User: The target is a HEPN domain-containing protein from Actinomycetes.

Target sequence: MSGPAGADVVRRLLEERRLQSVPADRAAASALLEAAARHLDSALVVADSDPDGAYTMLYDAARKSLAALLQVQGLRATSRGGHVAVQLAIEAQFPDPPPRTAFRPFGRLRTIRNRVEYDPVSPVDSDDVRAEHAAATRMHAMAASLHSDMPPFPA

Starting minibinder: MEWFSAKMYKNIFITYLKLLYAEKEEGNKKAVEYTLKALEAAAEQVKLSMSDEDRKRIDELIERLKNGDFDDEIKAELIRIVRK

Here is the predicted structure of the unmutated complex.
Amino acid sequence: MSGPAGADVVRRLLEERRLQSVPADRAAASALLEAAARHLDSALVVADSDPDGAYTMLYDAARKSLAALLQVQGLRATSRGGHVAVQLAIEAQFPDPPPRTAFRPFGRLRTIRNRVEYDPVSPVDSDDVRAEHAAATRMHAMAASLHSDMPPFPA
Amino acid sequence: MEWFSAKMYKNIFITYLKLLYAEKEEGNKKAVEYTLKALEAAAEQVKLSMSDEDRKRIDELIERLKNGDFDDEIKAELIRIVRK
């Protein structure tokens, strides 16, 4: 089956109502990327005193960075699809480096953030936060670089 | 049909180059390691549109970065070549 990378996966997510169509909106995507940048800055401020909070901010930055690309495409995850739908859509559409490499850590970030949210003993320390901050920063930089020229998702 | 353009890969390369230098200044050795690998991947794409001479120069300058040489003139020269 021929077509743009990951188109079949995105169409299936739409059919399953894990993604929804919304107006493609570059200004909204830019706003998401700006918010993500603020989260990255805030995470470093609190990395030593509140590594759990810092990690949550890093994850939100990563999620908003990927969501910005979907917003350019006219796509949004539904409550049914959650953050997994964001991950699946981006992974399928960017099978090659450098974007694949930048986006690959998202799954790990989501898994660890789930543990941070529910585990009474923190699974992360400030060194983990700083390592993941670098990964989230690369994710954000990649999304920012792509979003300017990325076309809407074809109907 | 490729929606990625030479301009897009150049933007990615320059963005990661600037990030690499910022991470070096911060003393974040692990970040430097990962960002350098990403820069190399972007360089492979950028080089597809470059002359043989410019490809060799990019390789030389990236090798200096890999060996720990973060002279500001390396950053400036890489940006100049990529923006040709």
């Amino acid at each position: 089956m021929s077509g743009p990378a990951g188109a079949d996966v995105v169409r299936r997510l739409l059919e399953e109502r894990r993604l929804q169509s919304v107006p493609a909106d570059r200004a909204a995507a830019s706003a998401l990327l700006e918010a993500a940048a603020r989260h990255l800055d805030s995470a470093l401020v609190v990395a030593d005193s509140d590594p759990d909070g810092a990690y949550t901010m890093l994850y939100d930055a990563a999620r908003k960075s990927l969501a910005a690309l979907l917003q350019v495409q006219g796509l949004r995850a539904t409550s049914r699809g959650g953050h997994v739908a964001v991950q699946l859509a981006i992974e399928a559409q960017f099978p090659d480096p450098p974007p694949r490499t930048a986006f690959r850590p998202f799954g790990r970030l989501r898994t660890i953030r789930n543990r941070v949210e529910y585990d009474p003993v923190s699974p992360v320390d400030s060194d983990d936060v700083r390592a993941e901050h670098a990964a989230a920063t690369r994710m954000h930089a990649m999304a920012a670089s792509l979003h300017s020229d990325m076309p809407p998702f074809p109907a | 049909m490729e929606w990625f353009s030479a301009k897009m890969y150049k933007n990615i390369f320059i963005t990661y180059l600037k990030l690499l230098y910022a991470e070096k200044e911060e003393g974040n050795k692990k970040a430097v390691e990962y960002t350098l690998k990403a820069l190399e991947a972007a360089a492979e794409q950028v080089k597809l549109s470059m002359s043989d001479e410019d490809r060799k120069r990019i390789d030389e300058l990236i090798e200096r970065l890999k060996n720990g040489d973060f002279d500001d003139e390396i950053k400036a020269e890489l940006i100049r070549i990529v923006r040709k």

Reply: All structures and binding outcomes here are predictions from a modeled interface, not measurements.

User: The first trial puts arginine in place of the binder's Tyr16, in helix 1. The tyrosine lies against target Arg138, Ala141 and Met142 and hydrogen-bonds to the Arg138 backbone. What happens?

Reply: The substitution is predicted to diminish binding greatly, leaving no reliable bound arrangement. A positive charge probably suits neither the nonpolar patch nor the target's nearby arginine.

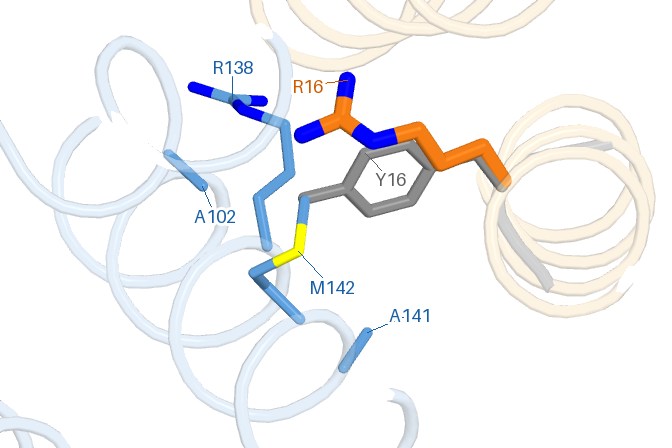
Arginine (orange) in place of binder Tyr16 (gray), overlaid on the earlier pose, with target Arg138, Ala141 and Met142 (blue). Dashes in these pictures mark polar contacts in a single prediction; the discussion ignores those that don't recur across predictions.

User: What about leucine in place of binder Ala31, in helix 2, which grazes target Ala134 and Arg138?

Reply: Predicted binding diminishes sharply. The binder's placement becomes uncertain, perhaps because there is too little room for leucine.

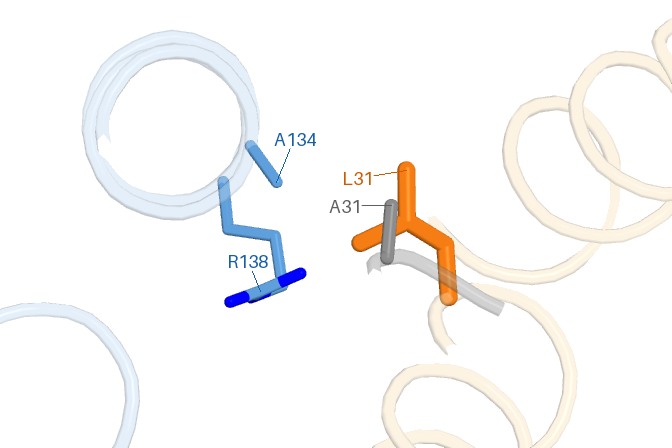
Leucine in place of binder Ala31, with target Ala134 and Arg138.

User: And lysine in place of binder Thr15, a helix 1 residue resting on target Ala141?

Reply: This is predicted to diminish binding severely. No dependable pose emerges; a long, charged side chain may fit poorly against that small nonpolar surface.

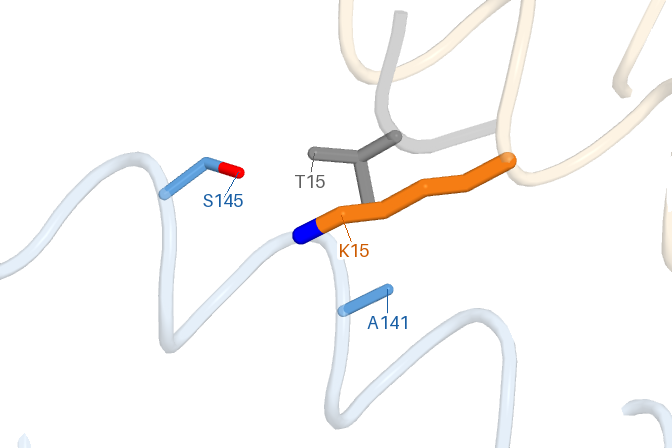
Lysine in place of binder Thr15, with target Ala141 and Ser145.

User: Binder Glu23, in helix 1, has no lasting target contact. What does histidine in its place do?

Reply: It is predicted to diminish binding greatly, and the complex is poorly defined. The starting contacts do not explain why.

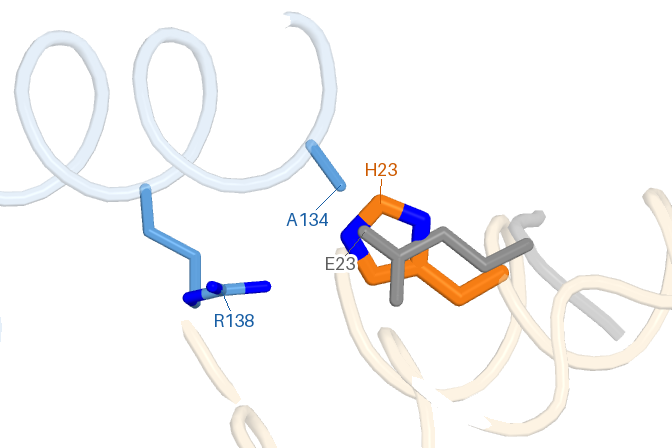
Histidine in place of binder Glu23, with target Ala134 and Arg138.

User: Suppose the binder has asparagine in place of Glu23 and lysine in place of Ala42, a helix 2 residue that brushes target Pro98.

Reply: Together they are predicted to diminish binding steeply, with no clear docking position. Lysine might crowd the proline, but either substitution could be responsible.

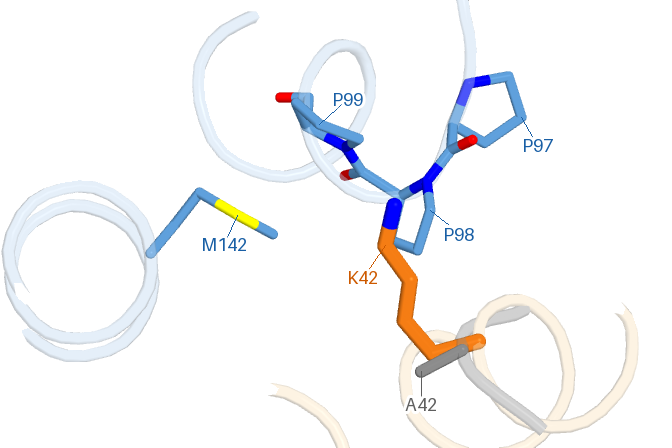
Lysine in place of binder Ala42, overlaid on the earlier pose, with target Pro97, Pro98 and Pro99.

User: How does histidine fare in place of binder Asn11, in helix 1, which just reaches target Ser145?

Reply: It is predicted to diminish binding. Histidine makes the same faint contact, so the cause is unclear.

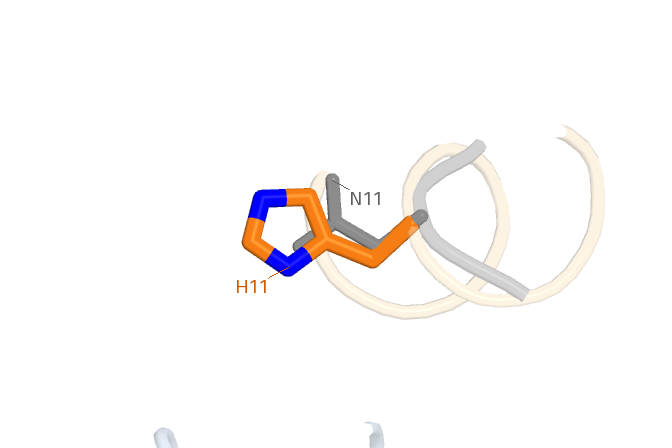
Histidine in place of binder Asn11.

User: This trial puts glutamate in place of binder Tyr16 and isoleucine in place of Leu19, both in helix 1. The tyrosine covers target Arg138, Ala141 and Met142, while the leucine meets target Thr137 and Arg138. What follows?

Reply: The pair is predicted to diminish binding heavily, and no trustworthy pose remains. Charge on the nonpolar patch is a plausible cause, though the differently branched isoleucine may contribute.

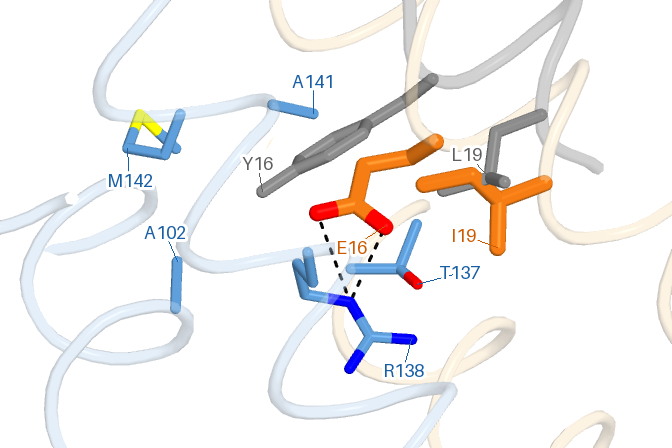
Glutamate and isoleucine in place of binder Tyr16 and Leu19, with target Thr137, Arg138, Ala141 and Met142.

User: What about tyrosine in place of binder Thr35, in helix 2, which lightly touches target Arg138?

Reply: Modeled binding diminishes, and the bound position becomes uncertain. The ring may be too bulky for this spot.

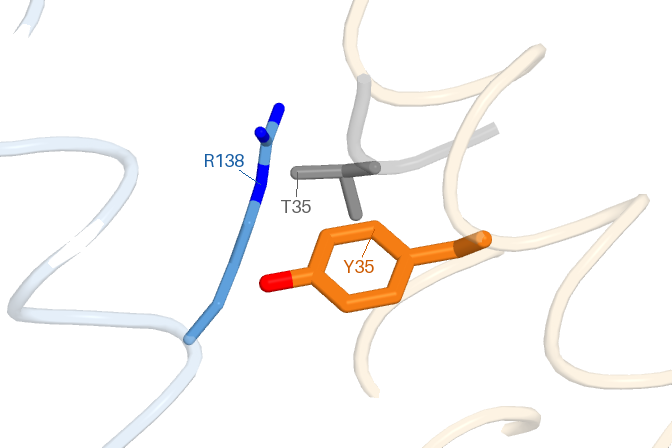
Tyrosine in place of binder Thr35, with target Arg138.

User: And alanine in place of binder Leu19, which leans on target Thr137 and Arg138?

Reply: That is predicted to diminish binding greatly, with no convincing pose. Alanine is probably too short to supply leucine's packing. The starting sequence is still the working design.

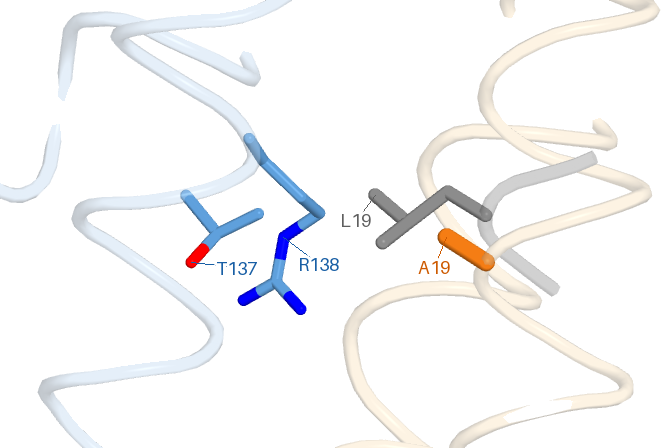
Alanine in place of binder Leu19, with target Thr137 and Arg138.

User: What does phenylalanine do in place of binder Tyr16, which packs against target Arg138, Ala141 and Met142 and bonds to the Arg138 backbone?

Reply: It is predicted to boost binding greatly, and Phe16 enters the working design. The ring keeps the same packing partners without the hydrogen bond. That bond may not have repaid the cost of stripping water from tyrosine's hydroxyl. A preference for a nonpolar ring also fits the arginine and glutamate results.

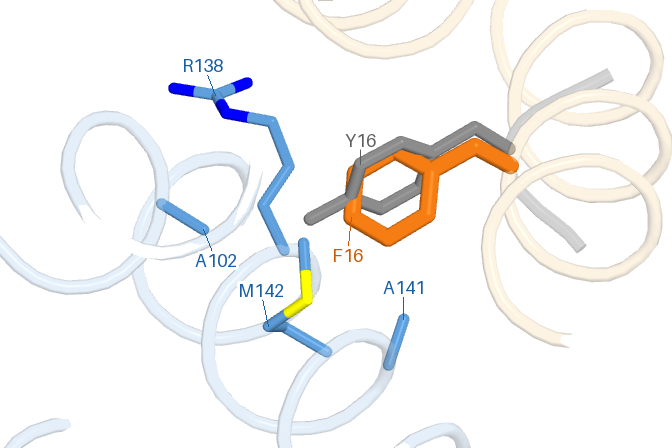
Phenylalanine in place of binder Tyr16, with target Arg138, Ala141 and Met142.

User: Next the binder gets aspartate in place of Ala38, in helix 2, and glycine in place of Glu73, in helix 4. The alanine skims target Pro98, and the glutamate has no stable target contact. What is the result?

Reply: The combination is predicted to boost binding, and both substitutions join the working design. Binder Asp38 hydrogen-bonds to target Thr101, and binder Met8 gains packing against target Met150, while Gly73 finds no steady partner. The new contacts may explain the gain, but neither substitution is tested alone.

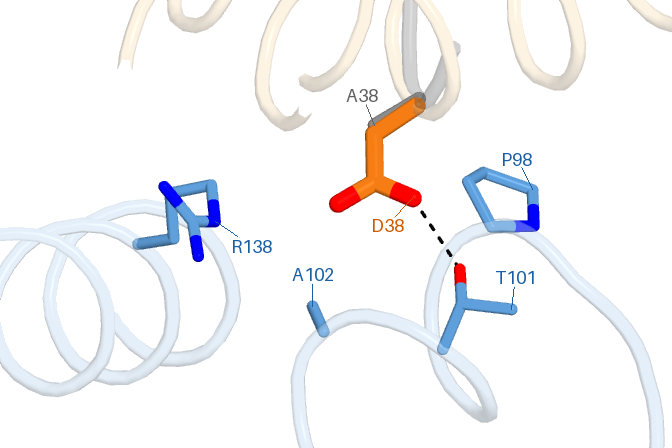
Aspartate in place of binder Ala38, with target Pro98, Thr101 and Ala102.

User: How about glutamine in place of binder Met8, in helix 1, which now sits against target Asp149 and Met150?

Reply: Predicted binding diminishes sharply. Glutamine keeps the contact with Asp149 but loses Met150. Binder Asn11 also loses a hydrogen bond to target Asp149, and binder Thr15 comes off target Ala141. Methionine's nonpolar side chain probably helps seat this stretch of helix in a way a polar amide cannot.

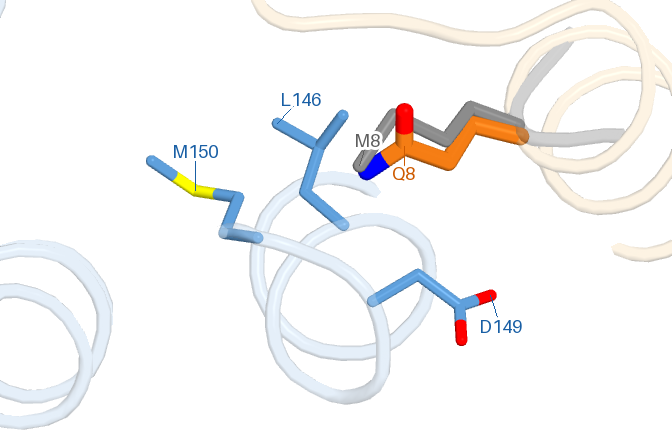
Glutamine in place of binder Met8, with target Leu146, Asp149 and Met150.

User: What happens with isoleucine in place of binder Asp38, which hydrogen-bonds to target Thr101?

Reply: It is predicted to boost binding, so the working design takes Ile38. Isoleucine nestles against target Thr101 and Ala102. Elsewhere, binder Met8 reaches target Leu146, binder Glu23 forms a salt bridge with target Arg138, and binder Tyr34 hydrogen-bonds to the Thr101 backbone. A branched hydrocarbon likely fills this space without the cost of burying a charge, letting other contacts settle.

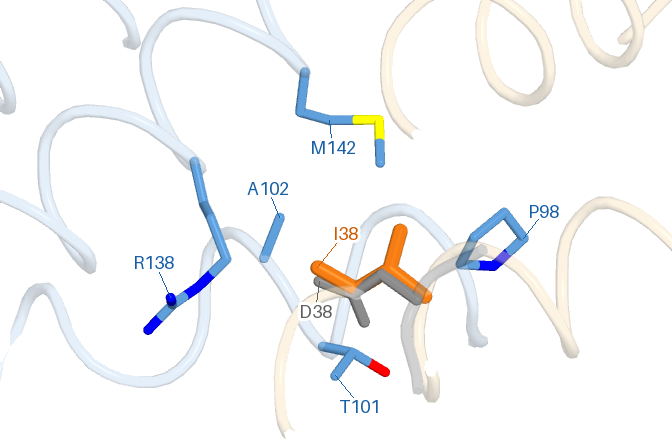
Isoleucine in place of binder Asp38, with target Pro98, Thr101 and Ala102.

User: Consider tyrosine in place of binder Phe16, which touches target Arg138, Ala141 and Met142, plus alanine in place of binder Ile38, which touches target Thr101 and Ala102.

Reply: These are predicted to diminish binding greatly. Tyrosine keeps the packing and regains its backbone bond, but alanine only grazes target Pro98. The binder also loses the Glu23 salt bridge, the Tyr34 hydrogen bond and Tyr9's contact with target Pro98. Gly73 is still present, which suggests that positions 16 and 38 account for much of the earlier gain.

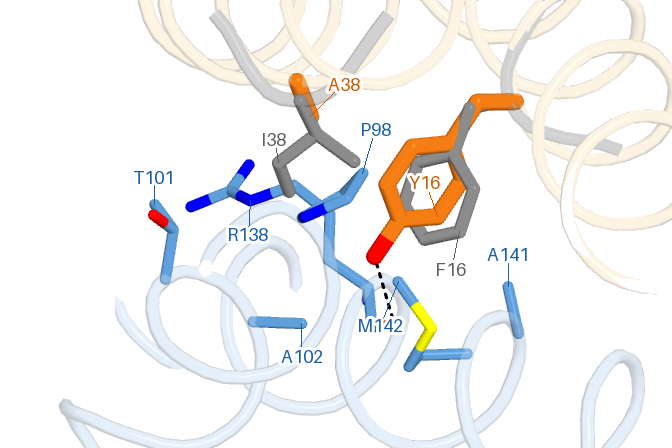
Tyrosine and alanine in place of binder Phe16 and Ile38, with target Thr101, Ala102, Arg138 and Met142.

User: What about serine in place of binder Met1 and valine in place of binder Ile58? The methionine, in a loop, brushes target Ala5 and Gln93; the isoleucine, in helix 3, has no regular target contact.

Reply: Binding is predicted to stay about the same, and the working design stands. Neither new residue holds a contact with the target, so both positions seem peripheral.

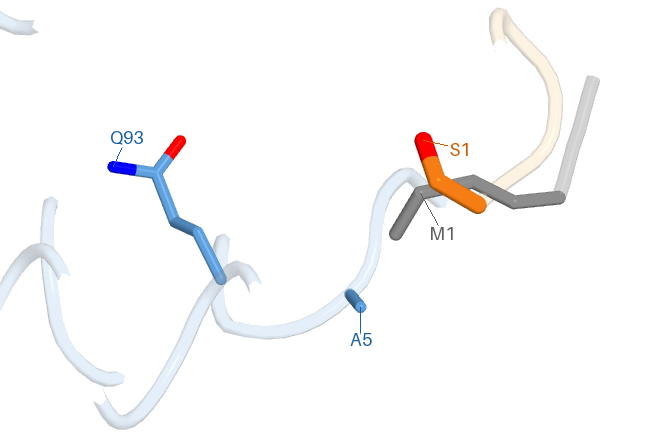
Serine in place of binder Met1, with target Ala5 and Gln93.

User: And serine in place of binder Met1 together with serine in place of binder Thr15, which rests on target Ala141?

Reply: Predicted binding is essentially unchanged, and neither is kept. Binder Ser1 has no steady partner, Ser15 hydrogen-bonds to target Ser145, and the binder's Glu23 salt bridge disappears. Gains and losses may cancel. Position 15 appears to accept a small side chain more readily than lysine.

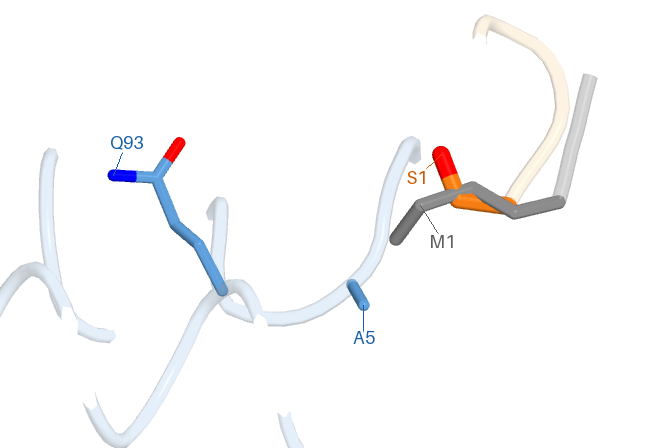
Serine in place of binder Met1, shown with target Ala5 and Gln93.

User: Binder Tyr34, in helix 2, lies against target Thr101 and Arg138 and bonds to the Thr101 backbone. What does glutamate in its place do?

Reply: It is predicted to leave binding about level, so Tyr34 stays. Glutamate loses Thr101 but still meets Arg138. Attraction to the arginine might compensate, although no salt bridge appears between them.

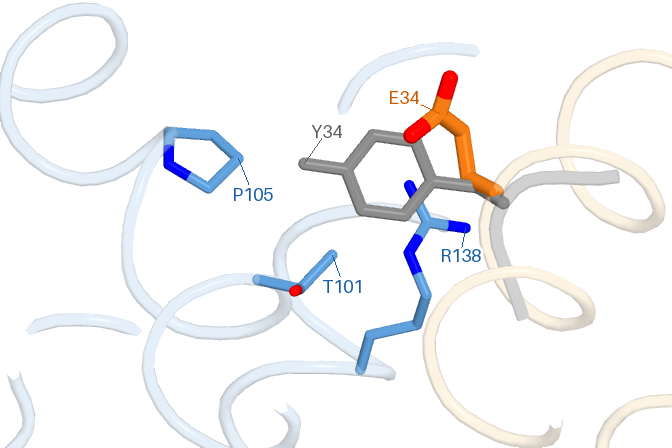
Glutamate in place of binder Tyr34, with target Thr101, Pro105 and Arg138.

User: How does aspartate fare in place of binder Glu23, which forms the salt bridge with target Arg138?

Reply: Little change in binding is predicted, and Glu23 stays. The shorter aspartate loses the bridge, binder Met8 leaves target Leu146, and binder Tyr34 leaves target Thr101. Those contacts therefore seem dispensable. Negative charge may matter more than the bridge itself, which would fit the histidine and asparagine trials, though both use the starting design and asparagine comes with another substitution.

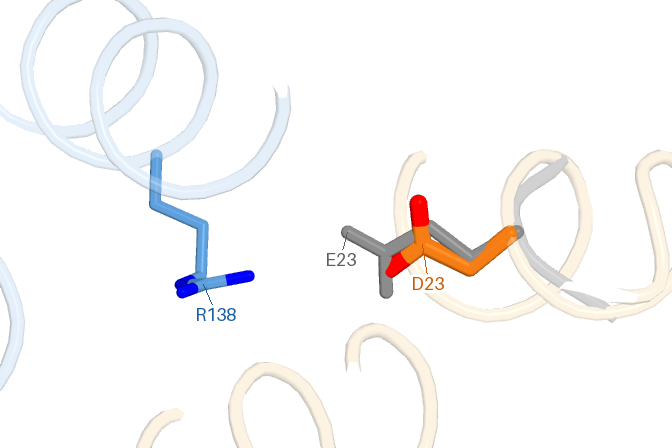
Aspartate in place of binder Glu23, with target Arg138.

User: Which design comes out best overall?

Reply: It is the working design with phenylalanine in place of Tyr16, isoleucine in place of Ala38 and glycine in place of Glu73. Together these are predicted to boost binding greatly over the start, with a confidently modeled interface.

Final sequence: MEWFSAKMYKNIFITFLKLLYAEKEEGNKKAVEYTLKILEAAAEQVKLSMSDEDRKRIDELIERLKNGDFDDGIKAELIRIVRK

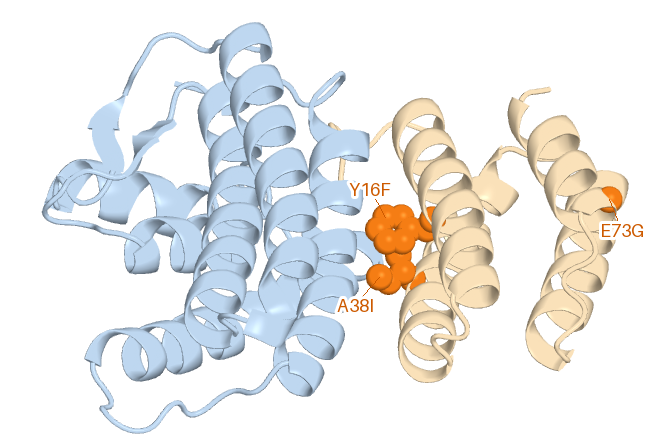
The final complex, with the target pale blue, the binder pale orange and side chains that differ from the start as orange spheres.

User: What does this target want from a binder?

Reply: The predictions favor nonpolar packing from the binder's first two helices. The best-supported choices are phenylalanine at 16 against target Arg138, Ala141 and Met142; isoleucine at 38 against target Thr101 and Ala102; methionine at 8 against target Asp149 and Met150; and leucine at 19 against target Thr137 and Arg138. At both 16 and 38, a nonpolar side chain outperforms one that makes a hydrogen bond.

Around that core, binder Trp3 and Phe4 cover target Phe94, binder Tyr9, Ile12 and Ala41 gather on target Pro98, and binder Lys7 pairs with target Asp149, though no trial tests these residues. The predictions also favor keeping the binder's asparagine at 11, a small residue at 15 and an acidic one at 23, while positions 1, 34 and 58 tolerate the substitutions tried. They disfavor charge at 16, lysine at 15, glutamine at 8, trimming Leu19 to alanine, and added bulk at 31 or 35.